Biochemist: The target is a BACON domain-containing protein from Alistipes, possibly just one domain of it: MKKLLCSILVGLAALSVTGCDDDEVKTPDFAVSTAQWTFSQQEGMQRMIVSAPGAWTLTGIPDWMTVTPAEAAGPCEITMTYTTNETGAPRKATLTVTCGNETRTIGVEQETVVPESAAGKGRR

The starting design is a 70-residue minibinder: QKKSFKEGELTVEMEETRKKGDIVTYEAYVYIDGKEVYRYYGKVSEKDFEKTFKIIVNFFKLKLKAAKSQ

A model of the two together, with the target as the first chain:
């Protein structure tokens, strides 16, 4: 169902081209607005845009993240949320967006500071 | 660095708020009819700053065009 809502936007734009309007109605390029993220150690939320000419899916979401929507058609805003990193080490994931035979990746890394006293000295 | 786009009811502004090496932190603001409707935050390489701006601008141009075609 969410795929259909996003794809209406792309499909309607394609259908409206009828002759005199050369080049004005184009399918979007396949791209992501940001391909690298460094999140702070504390839980949070970030938004970005997936630009795509058709249906796409996003995979590789780690247990400490949620991405909504993880599939759609055409350009769509996605919301990424992440939990506090209490592991004591940086944690990484690679999100993969697939559209047809093409892929784009979004690298995510979440910093760690499990501060007792030591972390304060590195902060400026 | 700063980028700005205005066309009709759409305004998109994007500014660098912090820089560390080749990585910039940006904030982008989207206004429709003078009201802020979306805000984006992120870190990109400095060379990708304009690309990110164009993706945001084009997304909202397409969204508004589709709404007016109804």
């Amino acid at each position: 169902m969410k795929k259909l809502l996003c794809s209406i936007l792309v499909g309607l734009a394609a259908l409206s081209v009828t002759g005199c309007d050369d080049d004005e109605v184009k399918t979007p390029d396949f791209a992501v607005s940001t391909a690298q993220w460094t999140f702070s150690q504390q839980e949070g939320m970030q938004r970005m845009i997936v630009s795509a000419p058709g249906a796409w899916t996003l995979t590789g979401i780690p247990d400490w993240m949620t991405v909504t929507p993880a599939e759609a058609a055409g350009p769509c805003e996605i919301t990424m949320t992440y939990t506090t990193n209490e592991t004591g080490a940086p944690r990484k994931a690679t999100l993969t967006v697939t559209c047809g035979n093409e892929t784009r990746t979004i690298g995510v890394e979440q910093e760690t500071v499990v501060p007792e006293s030591a972390a304060g000295k590195g902060r400026r | 660095q700063k980028k700005s786009f205005k066309e009709g009811e759409l305004t998109v502004e994007m500014e660098e708020t912090r820089k560390k090496g080749d990585i910039v932190t940006y904030e982008a603001y989207v206004y429709i009819d003078g009201k802020e409707v979306y805000r984006y935050y992120g870190k990109v390489s400095e060379k990708d700053f304009e690309k990110t701006f164009k993706i945001i601008v084009n997304f909202f141009k397409l969204k508004l065009k589709a709404a007016k075609s109804q």

Where do they meet?

Structural biologist: Every structure and binding outcome here is computed rather than measured. The binder's helix lies across target Ser33, Ile49 and Pro75, with binder Ile55, Ile56 and Phe59 gathered around target Ile49. From the binder's sheet, Tyr26 hydrogen-bonds to target Thr34, while Tyr38 and Tyr40 meet target Glu77.

Biochemist: What does Tyr41Gln do, in the binder's fourth strand?

Structural biologist: It is predicted to improve binding and enters the parent sequence, the best design so far. Both side chains only graze target Trp37 and Gln46. The benefit may come from a shift in pose, which brings binder Tyr40 against target Met48 and binder Ile55 against target Ala31, although binder Leu62 leaves target Pro28.

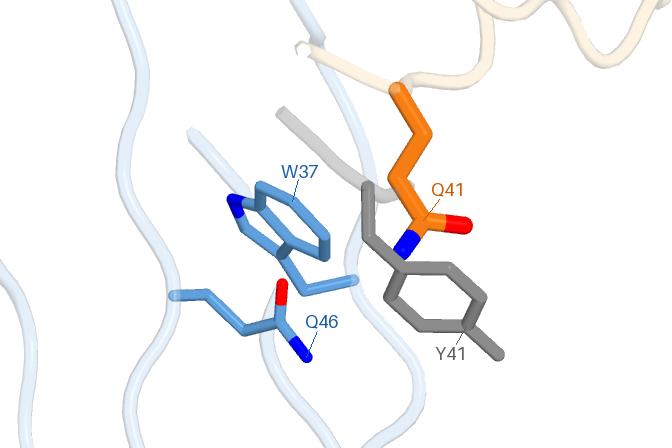
Tyr41Gln, with the old side chain gray, the new one orange, and target Trp37 and Gln46 blue. Each close-up shows one of several predicted models, with close polar atoms joined by dashes; the discussion ignores those that don't recur across predictions.

Biochemist: And Asn58Tyr, in the helix?

Structural biologist: That mutation is predicted to be harmful, so it is dropped. Asparagine skims target Val25 and Pro28, whereas tyrosine rests on Pro28 and hydrogen-bonds to the backbone of target Lys26. These added contacts don't explain the setback.

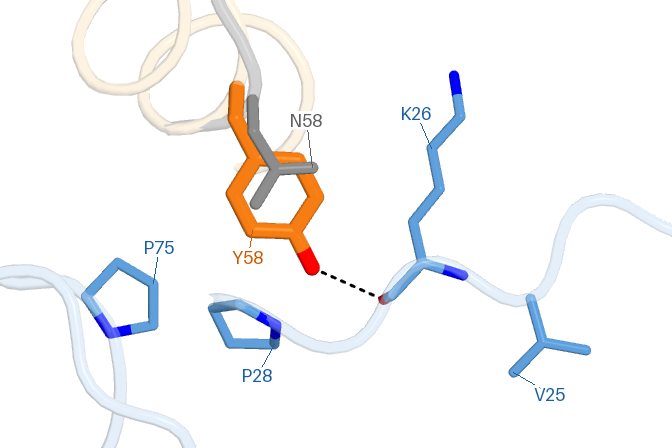
Asn58Tyr with target Val25, Lys26, Pro28 and Pro75.

Biochemist: What about Lys51Thr, earlier in the helix?

Structural biologist: It is predicted to impair binding, and lysine stays. Lysine brushes target Phe30 and Ala31; threonine makes no lasting contact, and the binder moves. Such faint contacts offer little explanation.

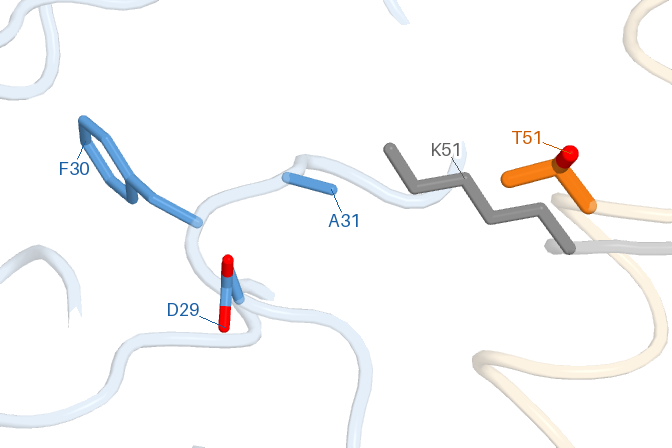
Lys51Thr with target Asp29, Phe30 and Ala31.

Biochemist: How does the helix take Phe59His?

Structural biologist: Predicted binding suffers greatly, so phenylalanine remains. Histidine still lies against target Ile49, Pro75 and Cys76 but loses Glu77. That patch is largely nonpolar, and probably makes a poor home for a more polar ring.

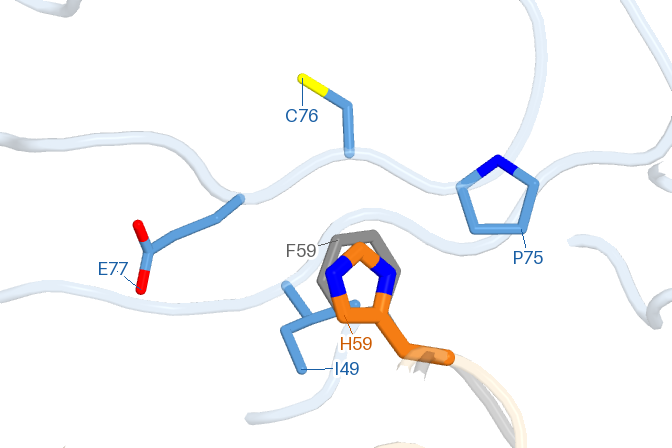
Phe59His with target Ile49, Pro75, Cys76 and Glu77, the old binder overlaid on the new pose.

Biochemist: What happens with Tyr26Leu, in the third strand?

Structural biologist: It is predicted to be very harmful and is discarded. In the parent sequence, this tyrosine hydrogen-bonds to the backbone of target Ser33. Leucine, shorter and without a hydroxyl, has no stable contact, suggesting that the reach and the bond matter.

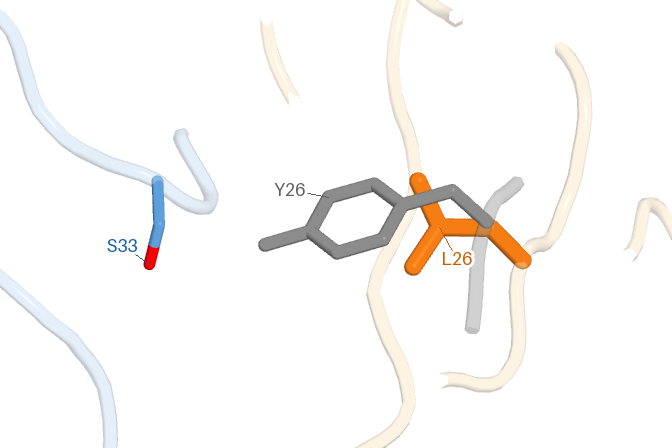
Tyr26Leu with target Ser33.

Biochemist: And Tyr38Arg, in the fourth strand?

Structural biologist: This one is predicted to be helpful and joins the parent sequence. Tyrosine simply leans on target Glu77. Arginine forms a salt bridge with it and lies against both Glu77 and target Arg47, which apparently outweighs having a like charge nearby. As the pose adjusts, binder Ile55 loses target Ala31.

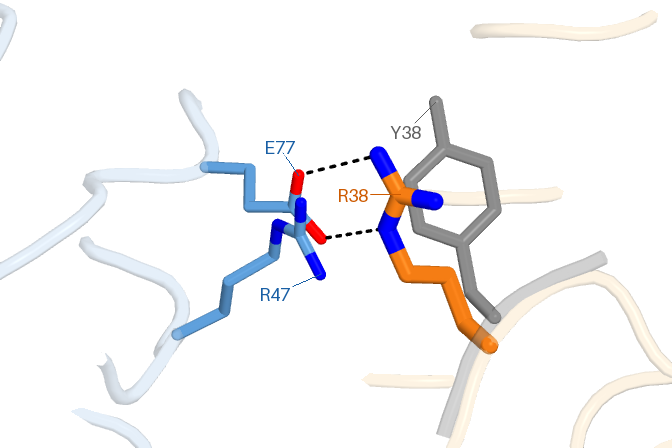
Tyr38Arg with target Arg47 and Glu77.

Biochemist: What does Arg38Gly do at that same position?

Structural biologist: Glycine is predicted to impair binding, so arginine is retained. The salt bridge to target Glu77 and the packing against it and Arg47 disappear, and the binder shifts. Relieving the repulsion from target Arg47 seems too little compensation.

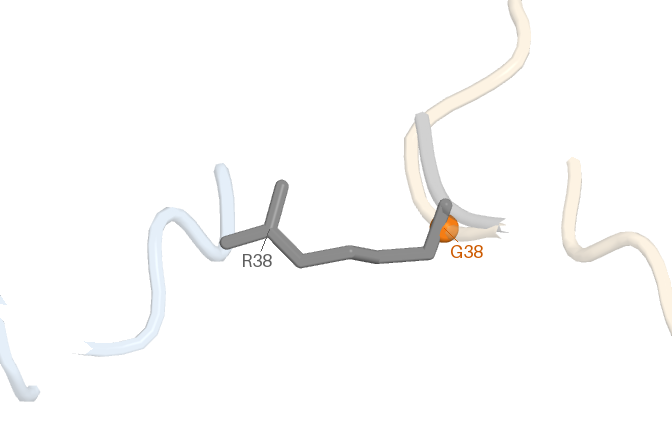
Arg38Gly, the old binder overlaid on the new pose, with no target residue near enough to draw.

Biochemist: Suppose Lys43Glu in the fourth strand comes with Lys51Leu and Ile56Trp in the helix?

Structural biologist: Together they are predicted to impair binding severely, and none is kept. Where both lysines hardly reach the target, Glu43 hydrogen-bonds to target Thr34, Ala35 and Gln36, and Leu51 meets target Asp29. Trp56 keeps target Ile49 and adds Ser33 and Met48. But the binder moves, losing the packing of its Arg38 against target Glu77 and its Tyr40 against target Ile49. Tryptophan's bulk may be responsible, though this design isolates no single mutation.

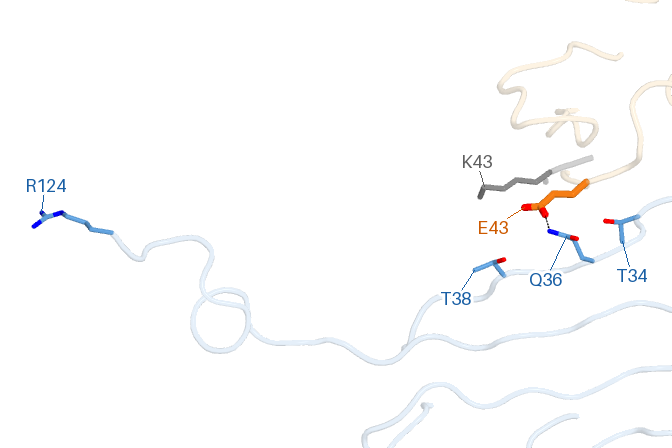
Lys43Glu with target Thr34, Gln36, Thr38 and Arg124.

Biochemist: How about Lys51Ile, Phe59Tyr and Lys65Tyr, all in the helix?

Structural biologist: The combination is predicted to be harmless but no better, leaving the parent sequence unchanged. In a shifted pose, position 51 trades a light touch on target Ala31 for packing against Val25, and Tyr59 keeps phenylalanine's partners. Tyr65 gives up lysine's salt bridges to target Asp21 and Glu24. Gains and losses might cancel, or each might be small.

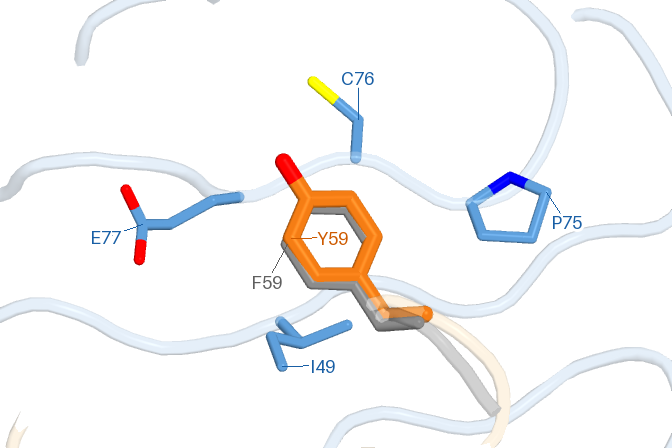
Phe59Tyr with target Ile49, Pro75, Cys76 and Glu77.

Biochemist: And Leu62Lys, also in the helix?

Structural biologist: Predicted binding is about the same, and leucine stays. Either residue only grazes target Pro75, which may be why a charge is tolerated. The pose changes and binder Gln41 gains a hydrogen bond and packing with target Gln46, without evident benefit.

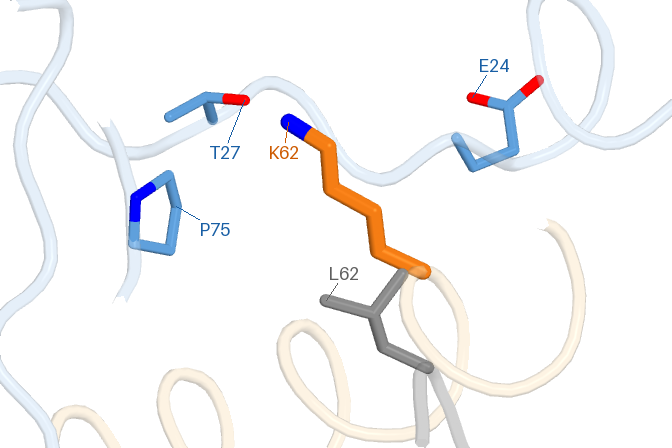
Leu62Lys with target Glu24, Thr27 and Pro75.

Biochemist: Back in the fourth strand, what comes of Lys43Trp?

Structural biologist: It is predicted to be harmful and isn't adopted. Lysine hardly touches target Thr34, while tryptophan settles against target Trp37 and Thr38 as the binder repositions. The extra packing leaves the outcome unexplained.

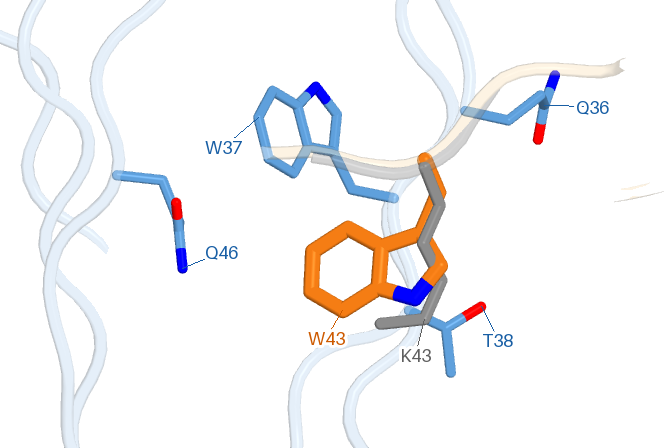
Lys43Trp with target Gln36, Trp37, Thr38 and Gln46, the old binder overlaid on the new pose.

Biochemist: What about Ile55Trp, in the helix?

Structural biologist: A large loss of binding is predicted, so isoleucine remains. It sits against target Ser33 and Ile49, where tryptophan may simply not fit. The mutant cannot be placed reliably on the target, so its contacts are unknown.

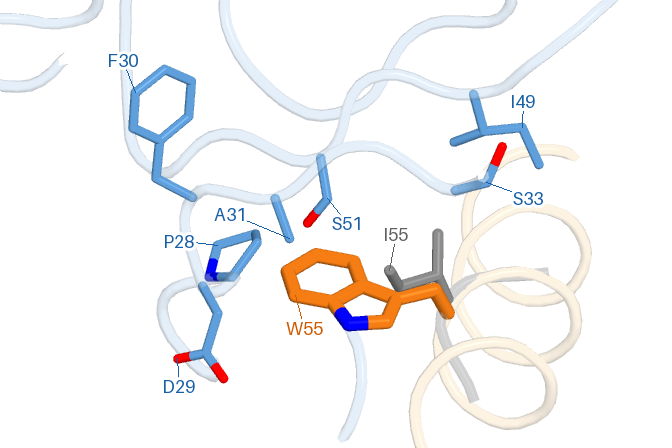
Ile55Trp overlaid on the earlier design's pose, with target residues including Ala31, Ser33, Ile49 and Ser51.

Biochemist: How does a design fare with Ile23Thr in the third strand, plus Thr52Ser and Lys68Arg in the helix?

Structural biologist: The set is predicted to improve binding greatly, and all three enter the parent sequence. Thr23 just reaches target Gln36, where isoleucine has no steady contact, and neither residue at 68 engages the target. Ser52, like threonine, sits against target Ser33 and hydrogen-bonds to its backbone.

More changes elsewhere as the binder resettles. Its Tyr26 switches its hydrogen bond from target Thr34 to the Ser33 backbone, its Gln41 meets target Trp37, and its Lys43 backbone bonds to target Thr34. A closer fit along the fourth strand may explain the gain, but no mutation can be credited alone.

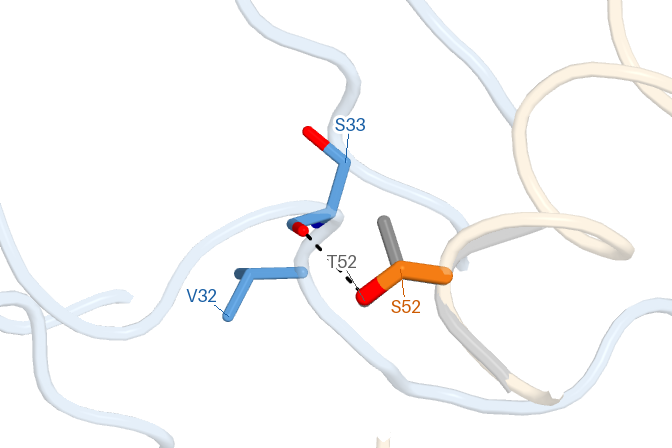
Thr52Ser with target Val32 and Ser33, the old binder overlaid on the new pose.

Biochemist: What does Phe59Leu do to that design?

Structural biologist: It is predicted to be harmless, with no gain to carry forward. Leucine holds target Ile49 and Pro75 but loses Cys76 and Glu77. With the accompanying shift, binder Lys51 meets target Ala31 and binder Ile55 leaves target Ser33. Set beside histidine, this suggests that hydrophobicity matters more here than a ring.

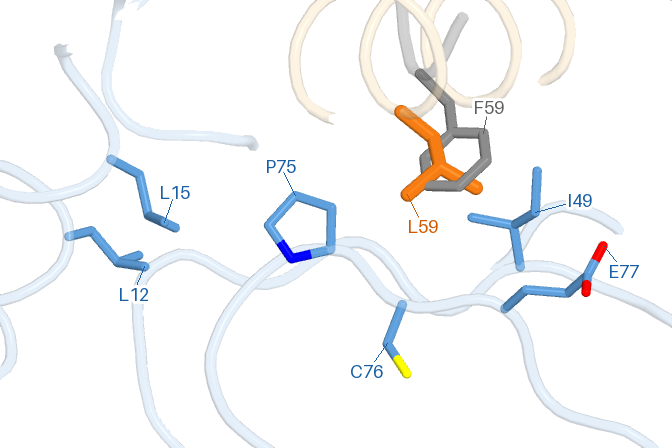
Phe59Leu with target residues including Ile49, Pro75, Cys76 and Glu77.

Biochemist: And Arg38Lys, in the sheet?

Structural biologist: Lysine is predicted to be very harmful, so arginine stays. The salt bridge to target Glu77 and the like charge near target Arg47 persist, but packing against both is lost as the pose moves. Charge alone appears insufficient; arginine's broad, flat guanidinium group may supply the fit.

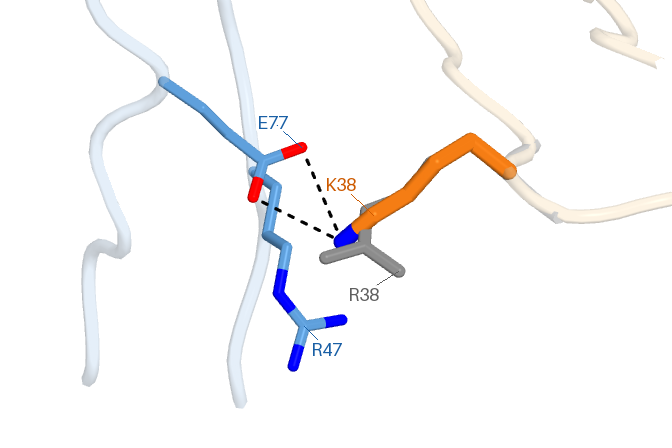
Arg38Lys with target Arg47 and Glu77, the old binder overlaid on the new pose.

Biochemist: What if Tyr40Arg and Lys43Ala in the fourth strand accompany Ile56Val in the helix?

Structural biologist: They are predicted to impair binding sharply, and all are dropped. Arg40 makes a salt bridge with target Glu77 but loses tyrosine's packing against target Arg47, Met48 and Ile49. Ala43 lacks the hydrogen bonds that Lys43 now makes to target Thr34, Ala35, Gln36 and Thr38. Val56 only skims target Ile49, and binder Arg38 loses its packing in the altered pose. Any of these losses could contribute.

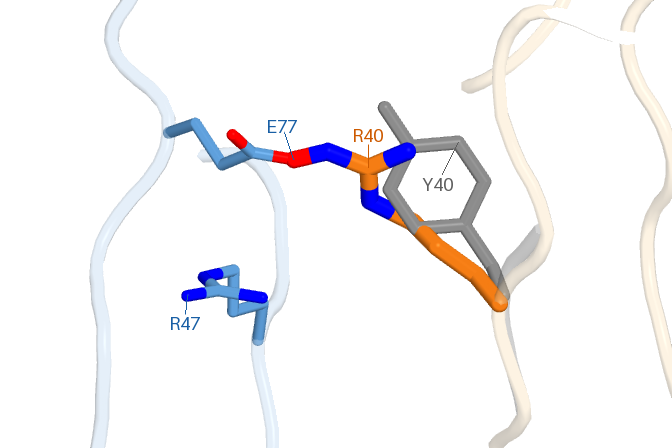
Tyr40Arg with target Arg47 and Glu77, the old binder overlaid on the new pose.

Biochemist: How about Ser52Gln, in the helix?

Structural biologist: Predicted binding falls steeply, and serine is kept. Glutamine preserves the hydrogen bond and packing with target Ser33. However, binder Gln41 loses target Trp37, and binder Lys43 loses its backbone bonds to target Thr34 and Ala35. The longer side chain may disturb the nearby strand pairing.

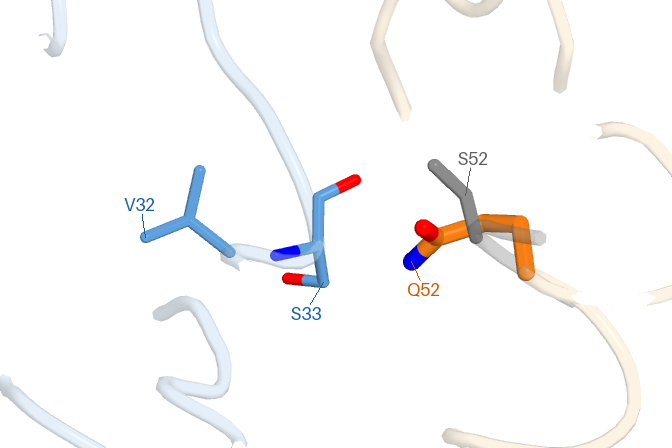
Ser52Gln with target Val32 and Ser33.

Biochemist: And Tyr40Val on its own?

Structural biologist: It is predicted to be highly harmful, so tyrosine remains. Tyrosine spans target Arg47, Met48, Ile49 and Glu77 and hydrogen-bonds to Glu77, while valine scarcely reaches Ile49 and Glu77. The binder shifts, and its Ser52 loses packing against target Ser33. The ring, the hydroxyl or both seem important.

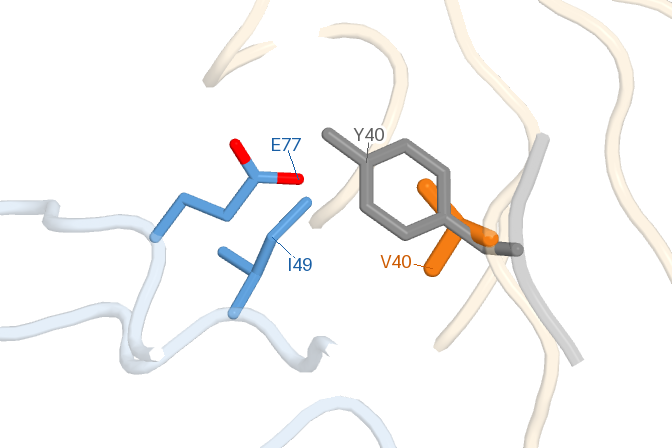
Tyr40Val with target Ile49 and Glu77, the old binder overlaid on the new pose.

Biochemist: Which design comes out best overall?

Structural biologist: The one carrying Ile23Thr, Tyr38Arg, Tyr41Gln, Thr52Ser and Lys68Arg: QKKSFKEGELTVEMEETRKKGDTVTYEAYVYIDGKEVRRYQGKVSEKDFEKSFKIIVNFFKLKLKAARSQ

It is predicted to bind far better than the starting design, with a confidently modelled interface.

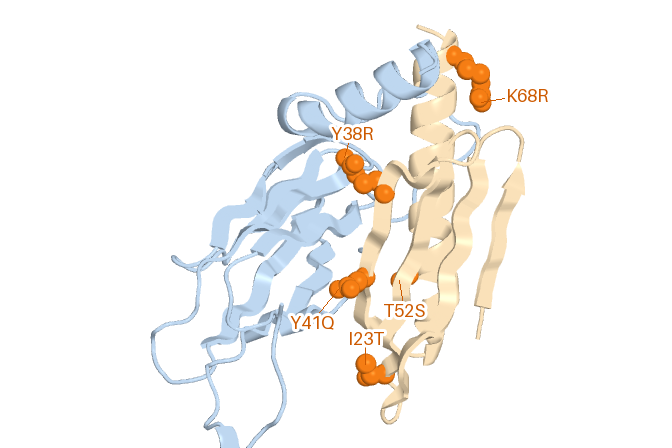
The final complex, with the target pale blue, the binder pale orange and side chains that differ from the start as orange spheres.

Biochemist: So what does this target want from a binder?

Structural biologist: The predictions favor hydrophobic cover for target Ile49 and Pro75, supplied by binder Ile55, Ile56 and Phe59, with leucine also acceptable at 59. Alongside, they favor tyrosine at binder position 40 and arginine at 38, each combining packing with a polar bond to target Glu77.

At target Ser33, they favor hydrogen bonds to the backbone from binder Tyr26 and a small hydroxyl side chain at 52. The binder's fourth strand completes the interface, with Gln41 against target Trp37 and the Lys43 backbone paired along target Thr34 to Gln36.

In the binder, the predictions argue against tryptophan at 43 or 55, glutamine at 52, histidine at 59, lysine or glycine at 38, and smaller aliphatic replacements for Tyr26 or Tyr40. Threonine at 51 and tyrosine at 58 are also disfavored, for less clear reasons. Overall, they favor preserving the central fit over adding contacts at its edges.